The target was a bacterial DUF6855 domain-containing protein.

Target sequence: MIQKLYTPSKRKTFHFGFSLDDEFITITTEKGYEHQYLKRALEDLYLWLWEEKQGGWVFLGSTGEENTPQPETVEAWARAKENPIGGFYGITAGRKGRFSSYIPSILEFQGFAEIENKSQNIRMRALSA

Starting minibinder sequence: HMSLKEKLKELKKLARLYRAYSNMARIAFRQLVEAMESKEKNGGSKKKKKKKKDDDYGDDYYDEMIAMALDALIWSLERLVETAEKMIKVLQ

Backbone model:
Amino acid sequence: MIQKLYTPSKRKTFHFGFSLDDEFITITTEKGYEHQYLKRALEDLYLWLWEEKQGGWVFLGSTGEENTPQPETVEAWARAKENPIGGFYGITAGRKGRFSSYIPSILEFQGFAEIENKSQNIRMRALSA
Amino acid sequence: HMSLKEKLKELKKLARLYRAYSNMARIAFRQLVEAMESKEKNGGSKKKKKKKKDDDYGDDYYDEMIAMALDALIWSLERLVETAEKMIKVLQ
């Protein structure tokens, strides 16, 4: 465990770390469940928010892999055929979803994004320097 | 053999990408400096401040912030170099 963060909703915490080969982000939830996401998601998400969304607000839309995310959300993008890897950034069998429950908090921690949590619909945007 | 029109289109795309990575590098550098300054003020002593509700963050919090900012800075600079090299090739 390298770092502890709150989810975007602030209701739960998780720990994250980068794998030794620098390819993956490992998420450990409060209950001890593990999720893994491709580390490149941090770059790809920032570029998408900055280039395609022009730094505008995008709703997170977190949901499990078994559910269809709302269109135009971060969750939908993170598993979309059109994203840079052509599919799910989550690689843990049975837990490939909920990308937007964790990755946005990491991007915010890095200073690359801002999360607005003032309603039931949480959203984020890319920041400029 | 790219035409002038094709070169301009590609250069515009690369320029946008360069701007994005430049922005990331500037943010990462700012975060690195801020983390290092915060560590210098607080990192050598135990937390002396009254804990509000969030004292579970360890004394190595600043070290983790420094490591994350440094990783992002190096990574974004590598992307900047790659992008600049592509731009030069289009101009040749």

All structures and effects on binding described here were computed predictions, not measurements.

## Mutant 1: L17R/Q31K

The helix 1 substitutions L17R/Q31K were favored by the calculation over the starting binder. Like the leucine before it, R17 lay against target L47, but it also formed a salt bridge with target E51, which binder R16 gave up. K31 lost the glutamine's hydrogen bond to the backbone of target Q110 and only grazed that region. This pair alone could not show which substitution mattered. Both were carried forward in the running best.

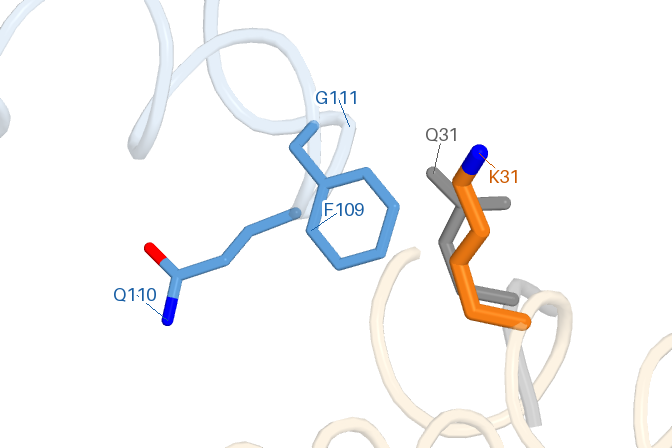
Binder Q31K beside target F109, Q110 and G111, with the old side chain in gray, the new one in orange and target residues in blue. Throughout, dashed lines are the polar contacts of just the one model drawn; the description keeps to bonds found in a majority of the models.

## Mutant 2: I27F

The calculation disfavored I27F, in helix 1, and it was dropped. The isoleucine had rested on target G111, F112 and A129; the phenylalanine kept G111 and F112 but exchanged A129 for L127 and S128. Binder N23 lost its hydrogen bond to the backbone of target L127 and its packing with A129, suggesting that the larger ring disturbed its neighbor's fit.

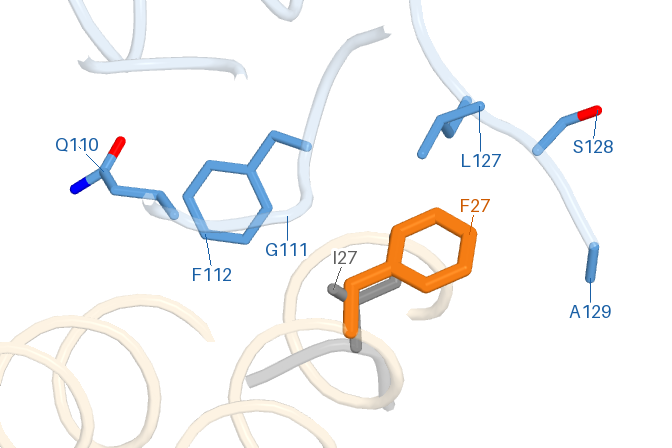
Binder I27F among target G111, F112, L127, S128 and A129.

## Mutant 3: R17Y/A20Y

R17Y/A20Y was strongly disfavored relative to the running best. In helix 1, R17 had contacted target L47 and E51, and A20 had sat against target W50. The mutant could not be placed reliably on the target, so its contacts were unknown. A tyrosine may have been too bulky for the alanine's space, although neither substitution was tested alone.

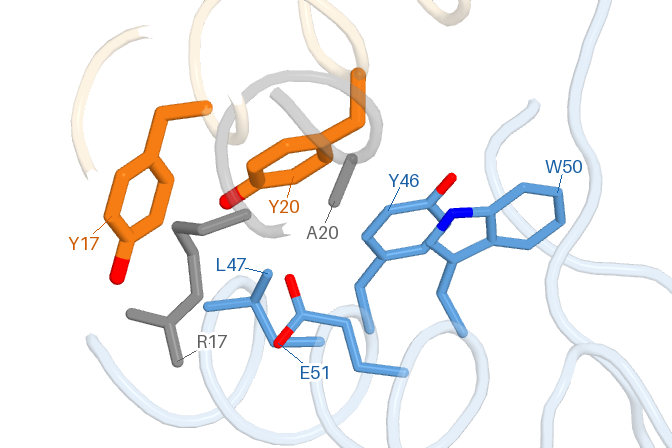
Binder R17Y/A20Y with target Y46, L47, W50 and E51.

## Mutant 4: R17L

The reversion R17L made no appreciable difference to the calculation, and R17 stayed. The leucine touched target L47 but could not pair with E51, whose salt bridge returned to binder R16. Either arginine could apparently serve that carboxylate. Since this mutant differed from the start only by Q31K, the earlier gain seemed to owe more to K31, though its sparse contacts did not explain why.

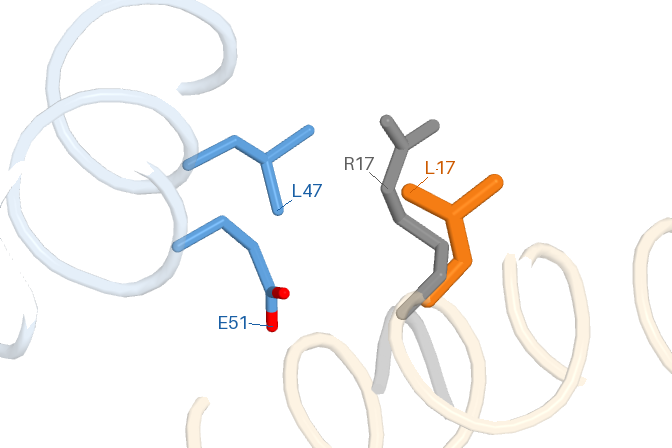
Binder R17L next to target L47 and E51.

## Mutant 5: Y21N/N23W

The calculation strongly disfavored Y21N/N23W, and the running best stood. In helix 1, Y21 had hydrogen-bonded to target E43 and leaned on L47, while N23 had hydrogen-bonded to target Y46 and the backbone of L127 and A129. No dependable binding arrangement emerged for the mutant. Shortening one side chain and greatly enlarging the other plausibly broke this network, but their effects could not be separated.

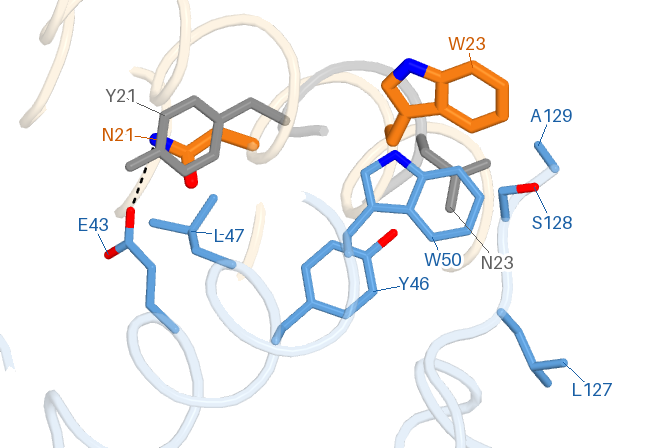
Binder Y21N/N23W with target E43, Y46, L47, W50 and L127 to A129.

## Mutant 6: R16E/N23H

R16E/N23H came out level with the running best and was not kept. Binder position 16 only skimmed target E51 with either charge. H23 retained contact with target W50 and S128 and the hydrogen bond to the A129 backbone, but lost the bonds to Y46 and L127. A polar ring thus appeared able to do enough of the asparagine's job.

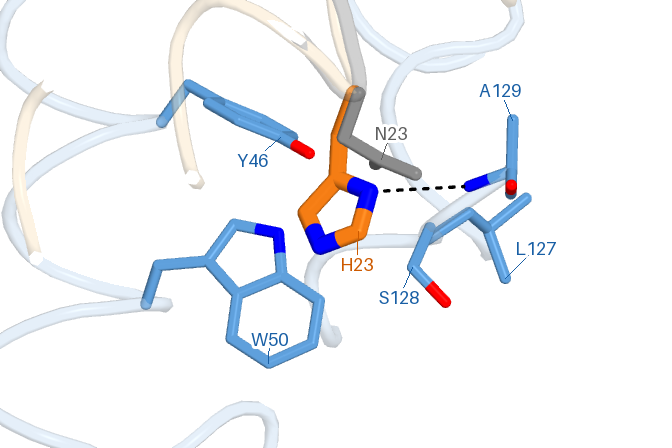
Binder N23H surrounded by target Y46, W50, L127, S128 and A129.

## Mutant 7: R16V

R16V, in helix 1, was neither favored nor disfavored. The arginine had only brushed target W50 and E51; the valine settled against E51, while binder R17 lost its packing there. In this background R16 seemed to contribute little, and the running best was unchanged.

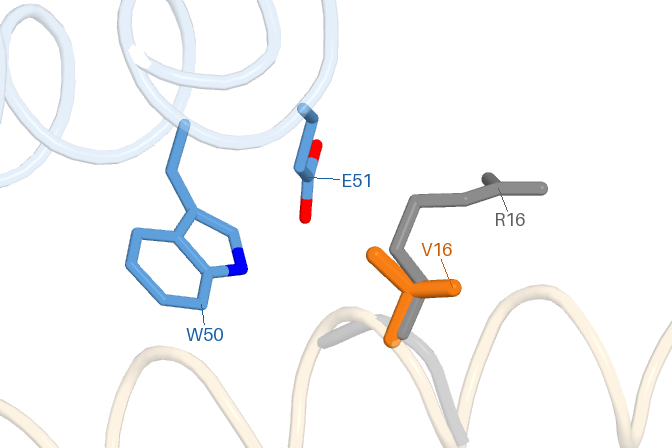
Binder R16V near target W50 and E51.

## Mutant 8: R17M/I27K

The helix 1 pair R17M/I27K was heavily disfavored by the calculation and discarded. The modelled complex was too uncertain for new contacts to be read. Methionine removed the charge that had paired with target E51, but leucine had done so without penalty. Suspicion therefore fell, without proof, on K27, which put a charge where isoleucine had met the largely nonpolar target patch of G111, F112 and A129.

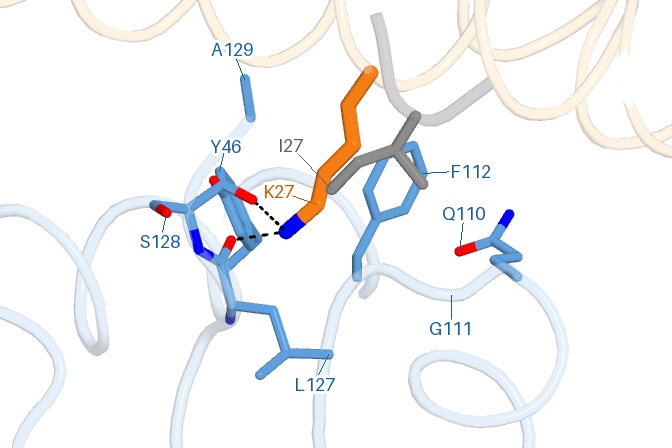
Binder I27K with target Y46, G111, F112 and L127 to A129.

## Mutant 9: A20G

The calculation favored A20G, which joined the running best. The alanine's methyl group had pressed on target W50, whereas glycine scarcely reached W50 or Y46. The backbone of binder R16 gained a hydrogen bond to target W50, and binder M68 gained contact with target Q110, although binder R17 and N23 lost some contacts. Glycine usually costs helix stability, but here the extra room may have let helix 1 sit better against the tryptophan.

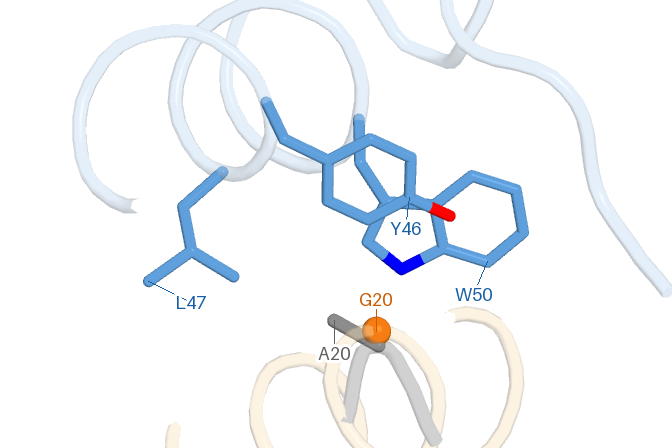
Binder A20G facing target Y46, L47 and W50.

## Mutant 10: K89R

The calculation was indifferent to K89R, and it was not retained. Neither side chain made lasting contact with the target from this site near the end of helix 3, and the positive charge was conserved.

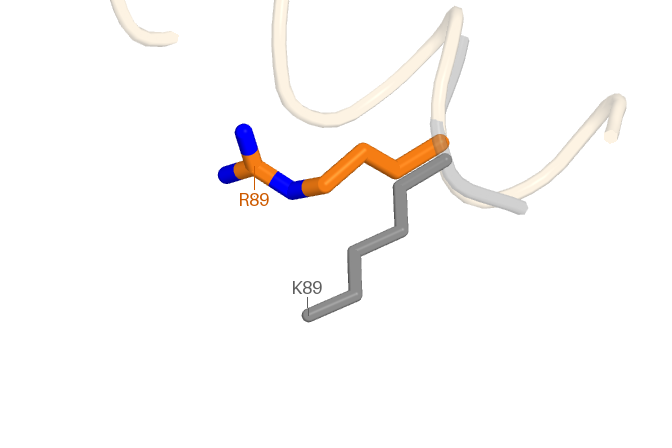
Binder K89R, with no target residue close enough to be drawn.

## Mutant 11: R16E/M24L

R16E/M24L was disfavored by a wide margin and set aside. Binder R16 had lain against target W50 and hydrogen-bonded to Q54; E16 still bonded to W50 but lost Q54 and sat against the like-charged E51. Binder L24 kept the methionine's partners, target Y46 and F112, yet binder R79 lost its salt bridge to target E43. R16E had been tolerated alongside N23H before A20G, so the penalty could have reflected a new role for position 16, leucine's branched shape, or both.

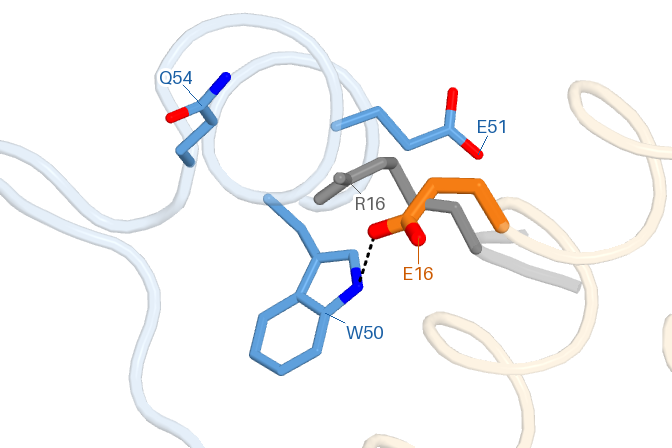
Binder R16E beside target W50, E51 and Q54.

## Mutant 12: R17F/R79I

Combining R17F in helix 1 with R79I in helix 3 was strongly disfavored, and both arginines stayed. F17 rested on target L47 in place of the salt bridge to E51, and I79 touched target E43 without balancing its charge. Binder Y21 also lost its hydrogen bond to target E43. Other salt bridges formed, from binder R16 and R19 to target E52 and E51 respectively, but apparently did not make up for the losses.

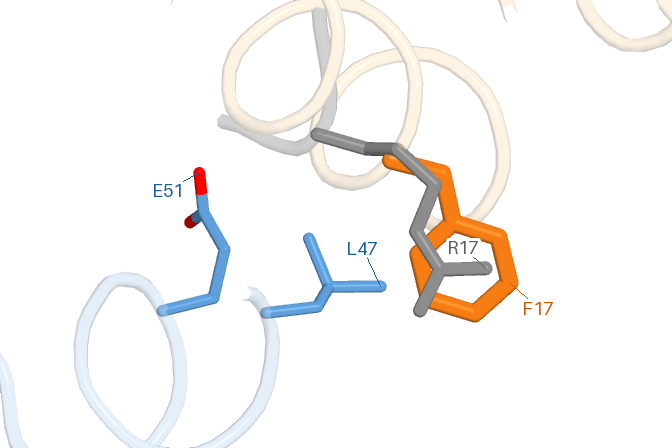
Binder R17F alongside target L47 and E51.

## Mutant 13: R16K/K31I

The calculation sharply disfavored R16K/K31I, leaving the running best in place. K16 formed a salt bridge with target E52 instead of the arginine's hydrogen bonds to W50 and Q54, and I31 hardly reached target Q110, where the lysine had rested. Binder R17 lost its salt bridge to target E51, and binder Y21 its hydrogen bond to target E43. These scattered changes suggested a shift of helix 1 that could not be assigned to either substitution.

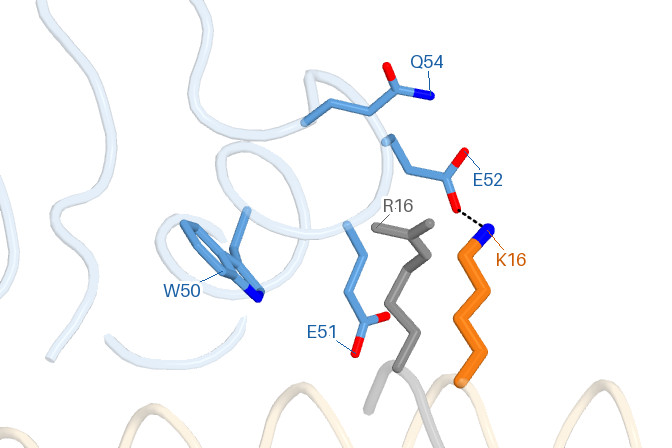
Binder R16K with target W50, E51, E52 and Q54.

## Mutant 14: R17Q/R26Q

R17Q/R26Q was disfavored and went no further. Q17 still touched target E51 and Q26 still touched target A129, but the neutral amide could not keep the E51 salt bridge. Unlike in the R17L mutant, binder R16 did not take that bridge over, which may explain the different outcome, though a cost from Q26 was not excluded.

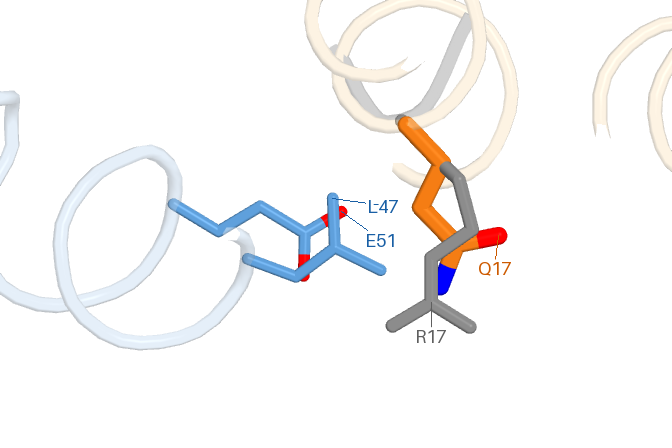
Binder R17Q close to target L47 and E51.

## Mutant 15: E64D

E64D, in helix 3, left predicted binding essentially unchanged and was not adopted. The glutamate had hydrogen-bonded to target Q3, while the shorter aspartate made only glancing contact with target M1 and I2. That bond near the target's N-terminus appeared dispensable.

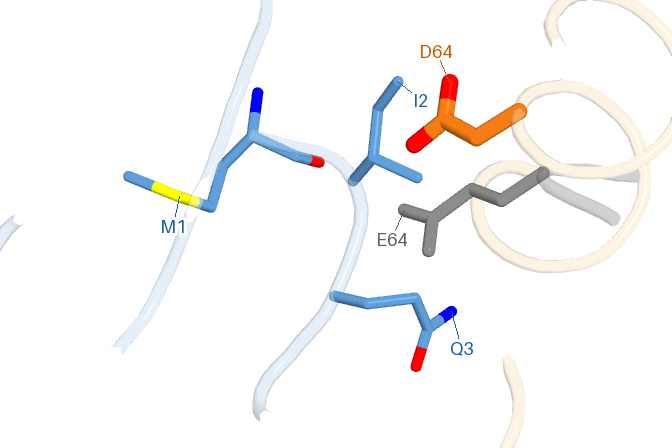
Binder E64D by target M1, I2 and Q3.

## Mutant 16: R19E/R26I

R19E/R26I, in helix 1, was favored by the calculation and became the running best. E19 lay against target W50, which the arginine had only grazed, and I26 kept the contact with target A129. Closer packing on the tryptophan, a nonpolar partner for the alanine, or less repulsion along an arginine-rich helix could each have helped; the pair did not distinguish among them.

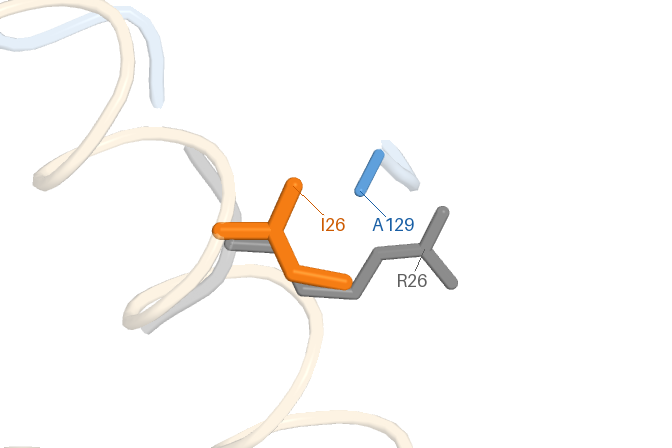
Binder R26I next to target A129.

## Mutant 17: E64D/A72N

The helix 3 pair E64D/A72N was neutral in the calculation and was not carried forward. D64 stayed against target M1 but lost the hydrogen bonds to Q3 and the I2 backbone, again suggesting that these mattered little. N72 touched target F112 as the alanine had, and binder M68 lost contact with target F16, with no evident net cost.

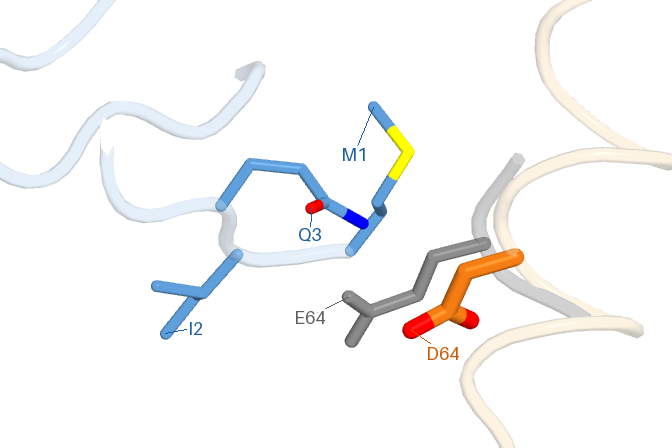
Binder E64D with target M1, I2 and Q3.

## Mutant 18: K46E/D63S

The calculation rated K46E/D63S about equal to the running best, which was retained. Position 46 in helix 2 and position 63 in helix 3 had no persistent target contacts before or after, which probably explained why changing their charges had so little effect.

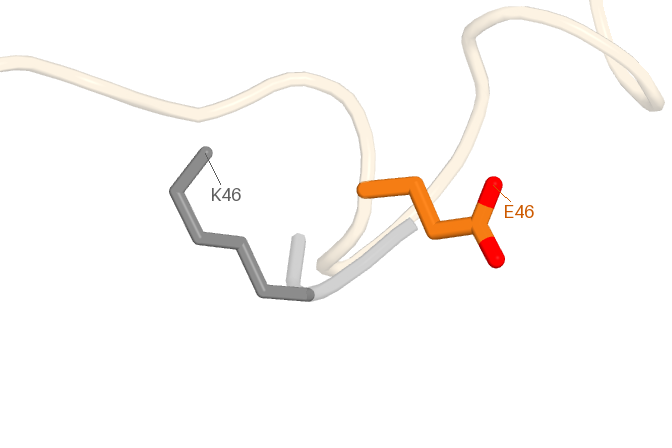
Binder K46E, with the old binder laid onto the new pose and no target residue near enough to be drawn.

## The final design and the target's preferences

The best design overall was mutant 16, which carried L17R/R19E/A20G/R26I/Q31K. The calculation strongly favored it over the start, and its interface was predicted with confidence.

Final sequence: HMSLKEKLKELKKLARRYEGYSNMAIIAFRKLVEAMESKEKNGGSKKKKKKKKDDDYGDDYYDEMIAMALDALIWSLERLVETAEKMIKVLQ

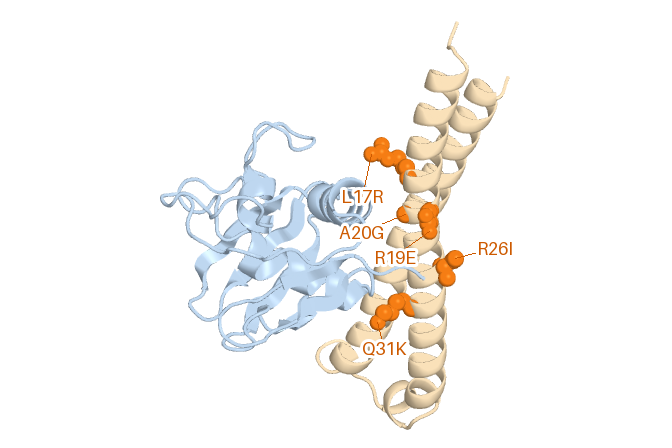
The whole final complex, with the target in pale blue, the binder in pale orange and side chains that differ from the start as orange spheres.

The predictions favored a close fit along binder helix 1: glycine at 20 beside target W50, a modest hydrogen-bonding side chain such as asparagine or histidine at 23 against the target's C-terminal backbone, and isoleucine at 27 on target G111, F112 and A129. Binder Y21, bonded to target E43, and binder M24, against target Y46 and F112, looked worth preserving, though each was changed only in a pair. Binder E19 and I26 were favored together.

The favored designs also met the target's acidic residues with arginines, at binder position 16 or 17 for E51 and at 79 for E43. In helix 3, binder M68 covered target F16, F18 and F109, binder D71 paired with target K39, and binder W75 hydrogen-bonded to target E43; these positions were never varied.

The predictions argued against a bulky ring at binder position 27 and, on the weaker evidence of paired substitutions, against lysine there, large aromatics at 20 or 23, replacing R16 once G20 was present, and leaving target E43 or E51 without a positive partner. The substitutions tried at binder positions 46, 63, 64, 72 and 89 made little predicted difference.